User: The target is a protein-tyrosine phosphatase family protein from Streptosporangiales.

Target sequence: MGSPSPPSSITAGNGTLSTYRRPRLKALPGLRDSGVTHVVTLLSQQEGARQLGSAVKAAGLEWTWIPLPNAGPPSPEHDHHLGASLMQLAGILRDGGHILLHCSAGIHRTGMFTYALLRFTGMTAADATSSLQQVSADFLANVGDDRLTWANRLYATWRG

Starting minibinder: QRPPNKTEKDDLYDFLLEQLLQIFEDNVEGFDTNSPKFKKARKEFDDLFKALYDAGKSLEEIEKKMFIFLEKVKKKLQ

Predicted starting complex, target first:
Amino acid sequence: MGSPSPPSSITAGNGTLSTYRRPRLKALPGLRDSGVTHVVTLLSQQEGARQLGSAVKAAGLEWTWIPLPNAGPPSPEHDHHLGASLMQLAGILRDGGHILLHCSAGIHRTGMFTYALLRFTGMTAADATSSLQQVSADFLANVGDDRLTWANRLYATWRG
Amino acid sequence: QRPPNKTEKDDLYDFLLEQLLQIFEDNVEGFDTNSPKFKKARKEFDDLFKALYDAGKSLEEIEKKMFIFLEKVKKKLQ
């Protein structure tokens, strides 16, 4: 399988961050062969996340499930969980890991979470914006101020 | 009439965009999102979605019209 556009990758921390739309199950062994160490799934259970997660683990990849049930900024009740998850992922990148972050083909959830993660690696808002565009111009063009504000606020709260 | 909720609109947009990408991946050898053919279809997709949304159409009507558009794109590529 292949996306006609291969997954975009950037250096983040000491590791690699790639994004992709929902991977086909037959493509999972190729991800490990390409150097992916961790797959992060933003899909809800209704979108089939657990079935995908089982296949990811069977292919020998680490799987983290962070369901984002819709395209909007998460409600504040999720701040603690999402902040902790983002810090964990930033640590994986700091340790040299290669994270493949994916949702469906959706650009809103993936773009928002990608930007948030880049902030959590310590990038300034300007650098995170530039890196998001390097990942996907579609992500930057569509993420919207509401999602950027959410991510910036969450990071500001966590950094103290 | 209330306009569609922004989150619901963005969810629908993402779902429909996946269909457009899948149509090209299935029907165009060496599909590249930077190709002129895809860029043209993507612009038409975006323009139509925005026009329907700005006109206050329900999400159900937007979805129905956008699938008609997607089917036309698919037939042109086949």
């Amino acid at each position: 399988m292949g996306s006609p556009s291969p997954p975009s990758s950037i250096t983040a921390g000491n590791g690699t961050l790639s994004t992709y739309r929902r991977p086909r199950l037959k493509a999972l062994p190729g991800l490990r062969d390409s150097g992916v160490t961790h797959v992060v799934t933003l899909l809800s259970q209704q979108e089939g996340a657990r079935q995908l997660g089982s296949a990811v683990k069977a292919a020998g990849l680490e799987w983290t499930w962070i369901p984002l049930p819709n395209a909007g900024p998460p409600s504040p009740e999720h701040d603690h969980h999402l902040g902790a998850s983002l810090m964990q992922l930033a640590g994986i990148l700091r340790d040299g890991g290669h994270i493949l972050l994916h949702c469906s083909a959706g650009i809103h959830r993936t773009g928002m979470f990608t930007y948030a993660l880049l902030r959590f690696t310590g990038m300034t808002a300007a650098d995170a914006t530039s890196s998001l565009q390097q990942v996907s111009a579609d992500f930057l063009a569509n993420v919207g101020d509401d999602r950027l504000t959410w991510a910036n606020r969450l990071y500001a709260t966590w950094r103290g | 009439q209330r306009p569609p909720n922004k989150t619901e609109k963005d969810d629908l947009y993402d779902f429909l965009l996946e269909q457009l990408l899948q149509i090209f991946e299935d029907n165009v050898e060496g599909f590249d999102t930077n190709s002129p053919k895809f860029k043209k279809a993507r612009k038409e997709f975006d323009d139509l979605f925005k026009a329907l949304y700005d006109a206050g159409k329900s999400l159900e009507e937007i979805e129905k019209k956008m699938f008609i558009f997607l089917e036309k794109v698919k037939k042109k590529l086949q």

All structures and binding outcomes here are computational predictions, and none has been measured.

The first trial makes D10N, D11N and E25R in the binder. Is the prediction better, worse or a tie?

Model: Far worse, with no reliable binding mode. In the starting design, D10 and E25 form salt bridges with target R147 and R21, while D11 hydrogen-bonds to the backbone of target A71. Removing three acids and placing arginine opposite arginine probably spoils the charge match. The starting design remains the current lead.

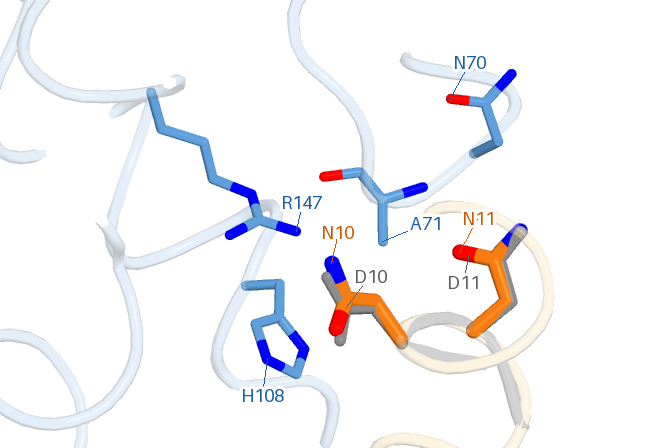
D10N and D11N overlaid on the earlier pose near target N70, A71, H108 and R147, with old side chains gray, new ones orange and target residues blue. Only one of the repeated predictions is pictured each time, with dashes for its possible hydrogen bonds; only those that persist from model to model count as bonds in the text.

User: Do K6R, D10A and D32M undermine the current lead's predicted binding?

Model: No, they improve it greatly, and all three carry forward. R6 keeps the salt bridge to target D146, A10 still touches target H108 but loses the bridge to R147, and M32 only grazes the target. Along the binder's first helix, some packing is lost, but L17 gains target A105 and E18 gains target S104 and a bridge to R22. The helix may sit better, though no single mutation can be credited.

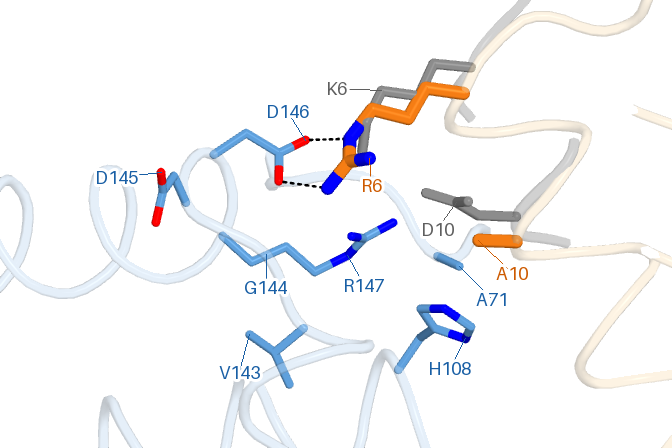
K6R and D10A near target H108, D146 and R147.

User: True or false: E18L, E29I and F31H weaken predicted binding.

Model: True, severely, and no dependable complex emerges. Binder loop residues E29 and F31 hardly reach the target, so the likeliest cause is E18L, since leucine cannot pair with target R22.

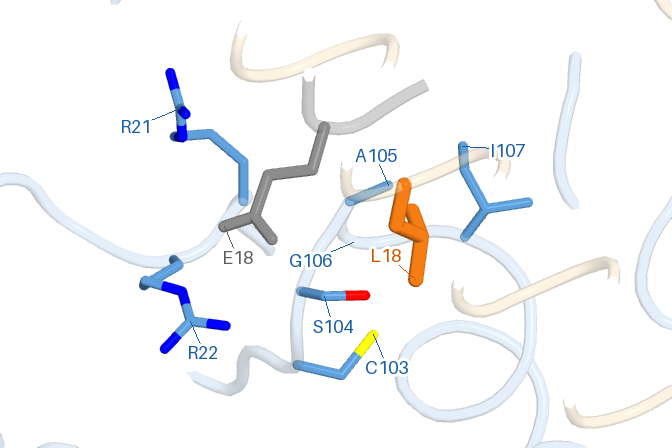
E18L overlaid on the earlier pose near target R22, S104 and A105.

User: How does T7V with E18F rank in the predictions?

Model: Worse. V7 rests against target N70 and G72, as threonine does. F18 covers target R22, S104 and A105, and binder L21 also gains A105, but the salt bridge to R22 is gone. Extra packing apparently does not replace that charge pair.

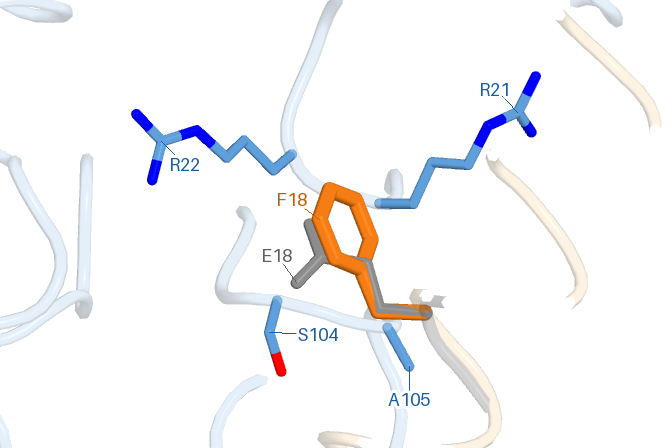
E18F beside target R21, R22, S104 and A105.

User: Do D11W and E25S undercut the current lead in the model?

Model: Yes, badly, leaving the binder's placement uncertain. Bulky tryptophan may not fit where D11 meets target N70 and the A71 backbone, and serine gives up E25's salt bridges to target R21 and R24. Either could be responsible.

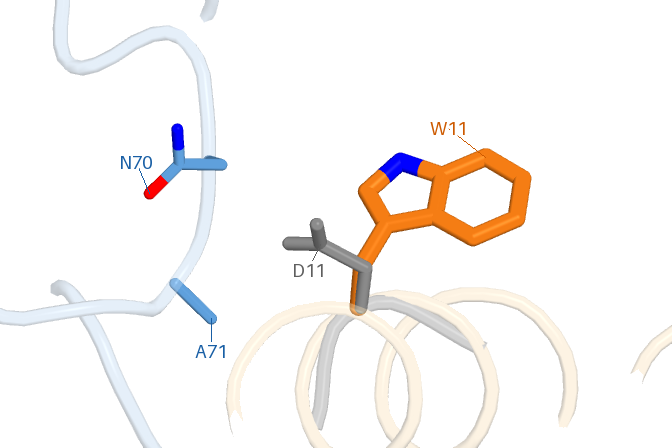
D11W overlaid on the earlier pose near target N70 and A71.

User: True or false: R6Y with R42E is expected to bind more weakly.

Model: True, much more weakly, with no credible docking. Both binder arginines pair with target acids, R6 with D146 and R42, on the second helix, with D138. Tyrosine removes the first pairing, and glutamate probably turns the second into repulsion.

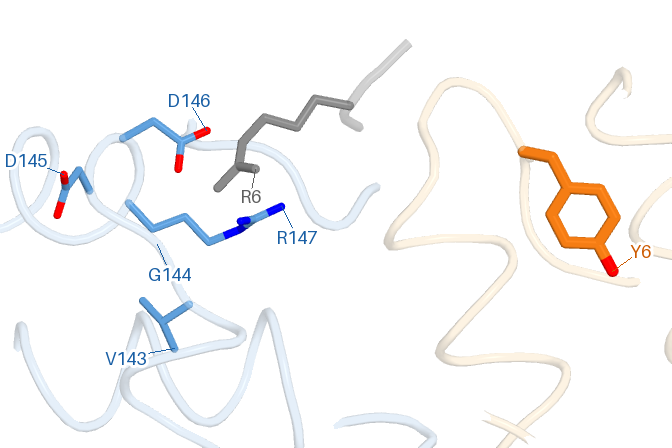
R6Y overlaid on the earlier pose near target D146 and R147.

User: Is T7I alone predicted to be better, worse or tied?

Model: Better, and it joins the current lead. Isoleucine meets the same target N70 and G72, plausibly covering them more fully with its larger nonpolar side chain. Elsewhere, binder L21 gains target A105, and F31 and M32 engage target S5 through a backbone hydrogen bond and packing, respectively. Binder T33 loses its bond to S5, and E25 its bridge to target R24.

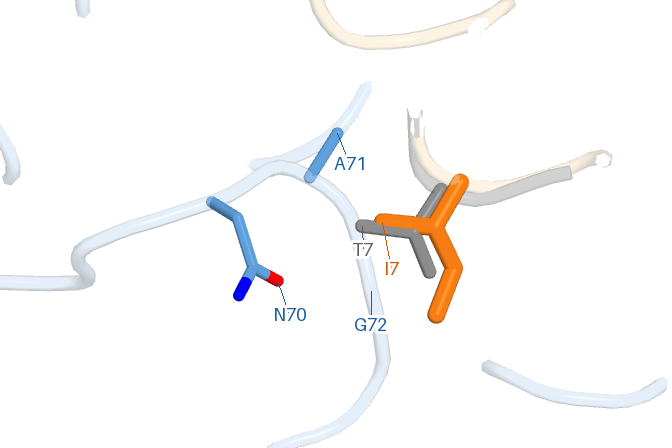
T7I beside target N70, A71 and G72.

User: Do L17F, L21K and R42Q erode the modelled binding?

Model: Yes, heavily, and no trustworthy arrangement is found. Phenylalanine may crowd the spot where L17 lies on target A105 and I107, lysine brings positive charge toward target R21, and glutamine gives up the salt bridge to target D138. Their effects cannot be separated.

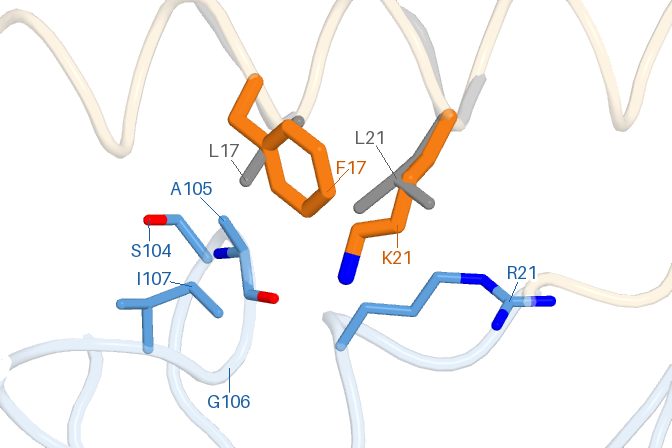
L17F and L21K overlaid on the earlier pose near target R21, A105 and I107.

User: True or false: L21F by itself lowers predicted affinity.

Model: True, sharply. Leucine touches both target R21 and A105, while phenylalanine keeps only R21. Despite a few new contacts, binder L17 loses target I107, F31 its bond to target S5, and R42 its bridge to target D138. The rigid ring seems to shift the binder out of its preferred seat.

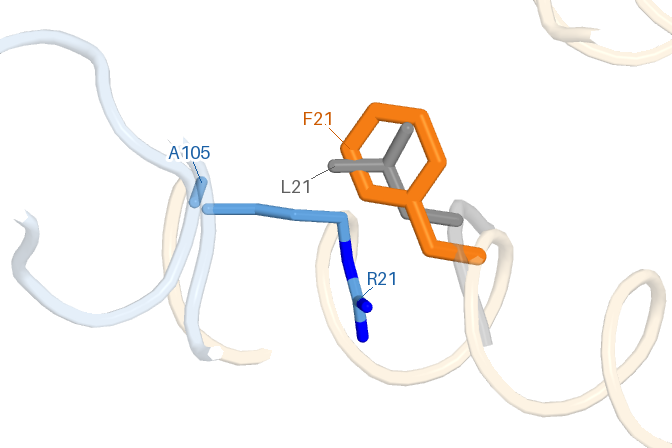
L21F beside target R21 and A105.

User: Which label does the model give D46E: better, worse or tie?

Model: Worse, by a wide margin. D46, on the binder's second helix, makes no consistent target contact, but the longer glutamate comes close to target D138. The bridge from binder R42 to D138 disappears, along with L21's contact with target A105 and F31's bond to target S5. One extra methylene probably brings like charges too close.

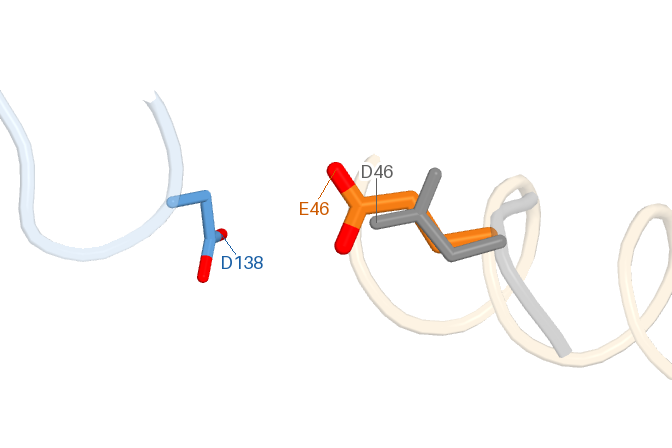
D46E near target D138.

User: Do D11N, E18D and E25L compromise the current lead's computed binding?

Model: Yes, drastically, with no convincing bound structure. Asparagine removes the charge near the backbone of target A71, aspartate may be too short to pair well with target R22, and leucine cannot form a salt bridge with target R21. Any of these could contribute.

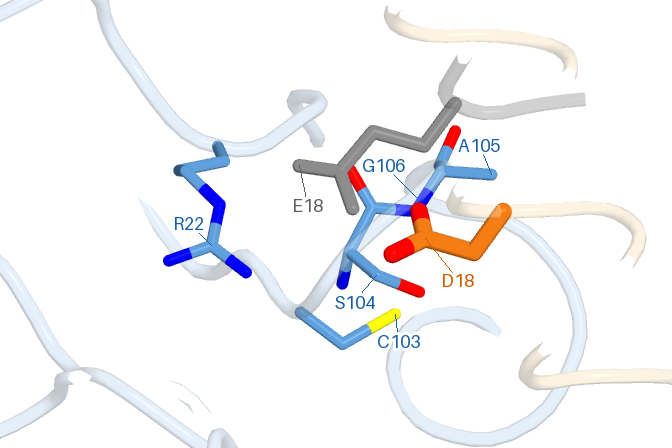
E18D overlaid on the earlier pose near target R22, S104 and A105.

User: True or false: I7A, L21Y and E25K make a weaker binder in the predictions.

Model: True, far weaker, and the model cannot place it reliably. Alanine offers less surface to target N70 and G72, tyrosine puts another ring where phenylalanine fares poorly, and lysine faces target R21 and R24 with a like charge. All three are plausible liabilities.

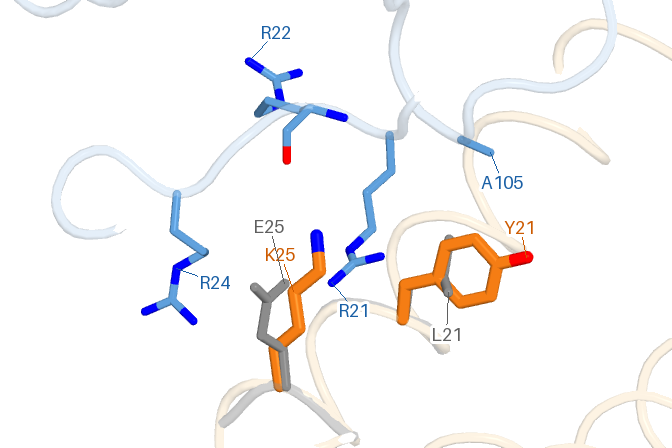
L21Y and E25K overlaid on the earlier pose near target R21, R24 and A105.

User: Where does R6D with L21D land in the predictions?

Model: It is worse. D6 trades the salt bridge with target D146 for one with R147, which may relieve repulsion. D21 bridges to target R21 but no longer touches A105, and binder F31 loses its bond to target S5. The acids find partners, yet apparently fail to make up for what arginine and leucine provide.

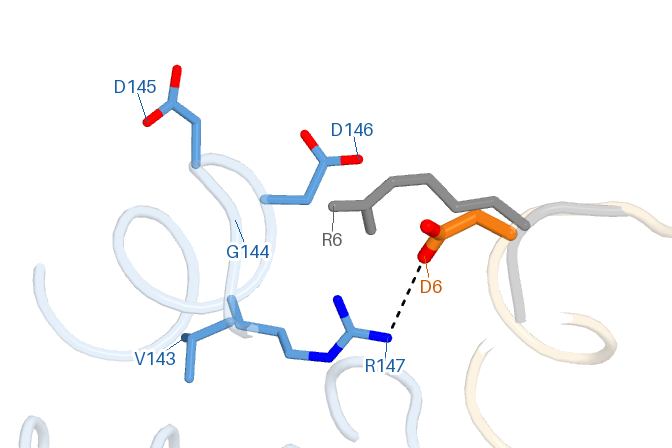
R6D beside target D146 and R147.

User: Do R6K and L21F together undermine predicted binding?

Model: Yes, greatly, leaving no well-defined complex. Lysine could still pair with target D146, as it does in the starting design. L21F alone is already very damaging and loses target A105, so this trial says little about lysine versus arginine.

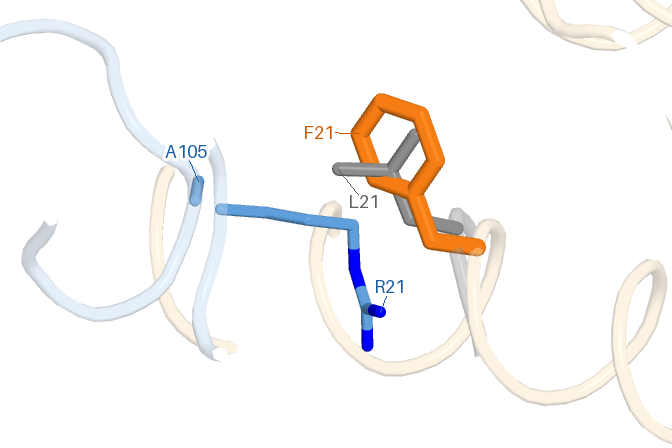
L21F shown with target R21 and A105.

User: True or false: D14G, F31L and M32T reduce the expected affinity.

Model: True, steeply, and the binding mode is unresolved. Glycine removes the side chain with which D14 hydrogen-bonds to target H108, and it may loosen the helix. The loop mutations could also disturb the hold on target S5, although F31 bonds through its backbone, which leucine retains.

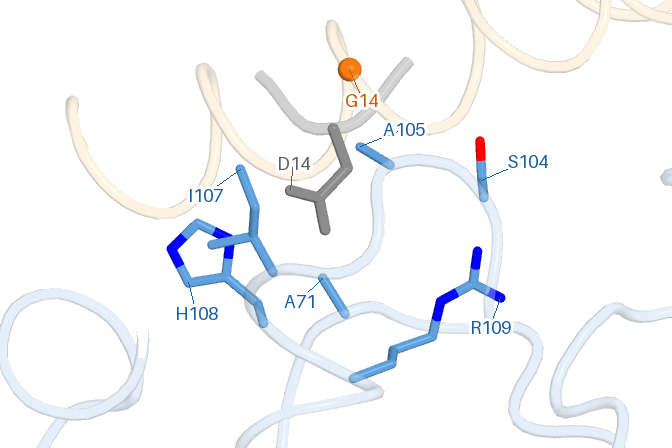
D14G overlaid on the earlier pose near target I107, H108 and R109.

User: Is A10D with K65I computed to be better, worse or a tie?

Model: Better, and both carry forward. D10 keeps the contact with target H108 and restores the salt bridge to R147. Position 65, on the binder's third helix, has no regular target contact with either side chain. The bridge is the likelier explanation, though it is not isolated, which suggests that the earlier gain comes despite D10A.

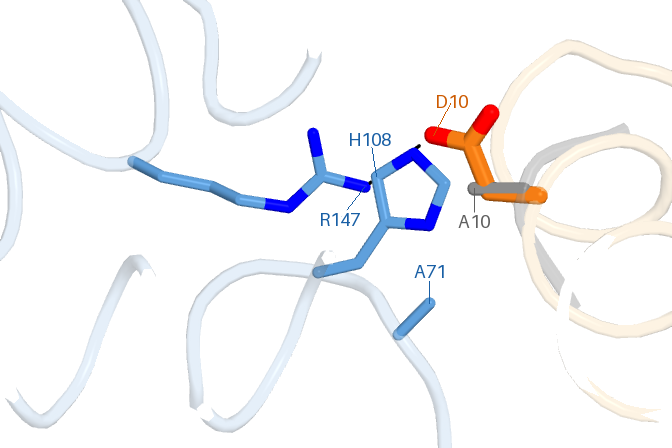
A10D beside target A71, H108 and R147.

User: Which design is best overall, and what does this target want?

Model: The best carries K6R, T7I, D32M and K65I relative to the start. It is predicted to bind far better, with a confidently modelled interface.

Final sequence: QRPPNRIEKDDLYDFLLEQLLQIFEDNVEGFMTNSPKFKKARKEFDDLFKALYDAGKSLEEIEKIMFIFLEKVKKKLQ

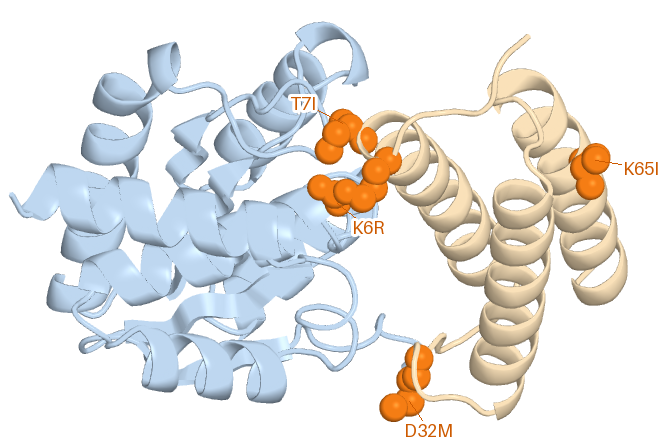
The final complex, with the target pale blue, the binder pale orange and side chains that differ from the start as orange spheres.

The predictions favor a first helix that matches the target's charges. Binder acids D10, E18, E25 and D26 pair with target R147, R22, R21 and R24, respectively, while D11 and D14 hydrogen-bond to the target's A71 backbone and H108. Binder R6 and, from the second helix, R42 answer target D146 and D138.

They also favor aliphatic packing: binder I7 on target N70 and G72, L17 on target A105 and I107, and L21 on target R21 and A105. Binder Y13 rests on target H108, and the loop at F31 and M32 holds target S5.

The clearest things to avoid are phenylalanine at binder position 21 and glutamate at 46, while isoleucine at 7 is the one gain isolated by a single mutation. Less certainly, because the evidence comes from combined mutations, the predictions disfavor replacing E18 or E25, altering D11 or D14, and removing the positive charge at binder positions 6 and 42.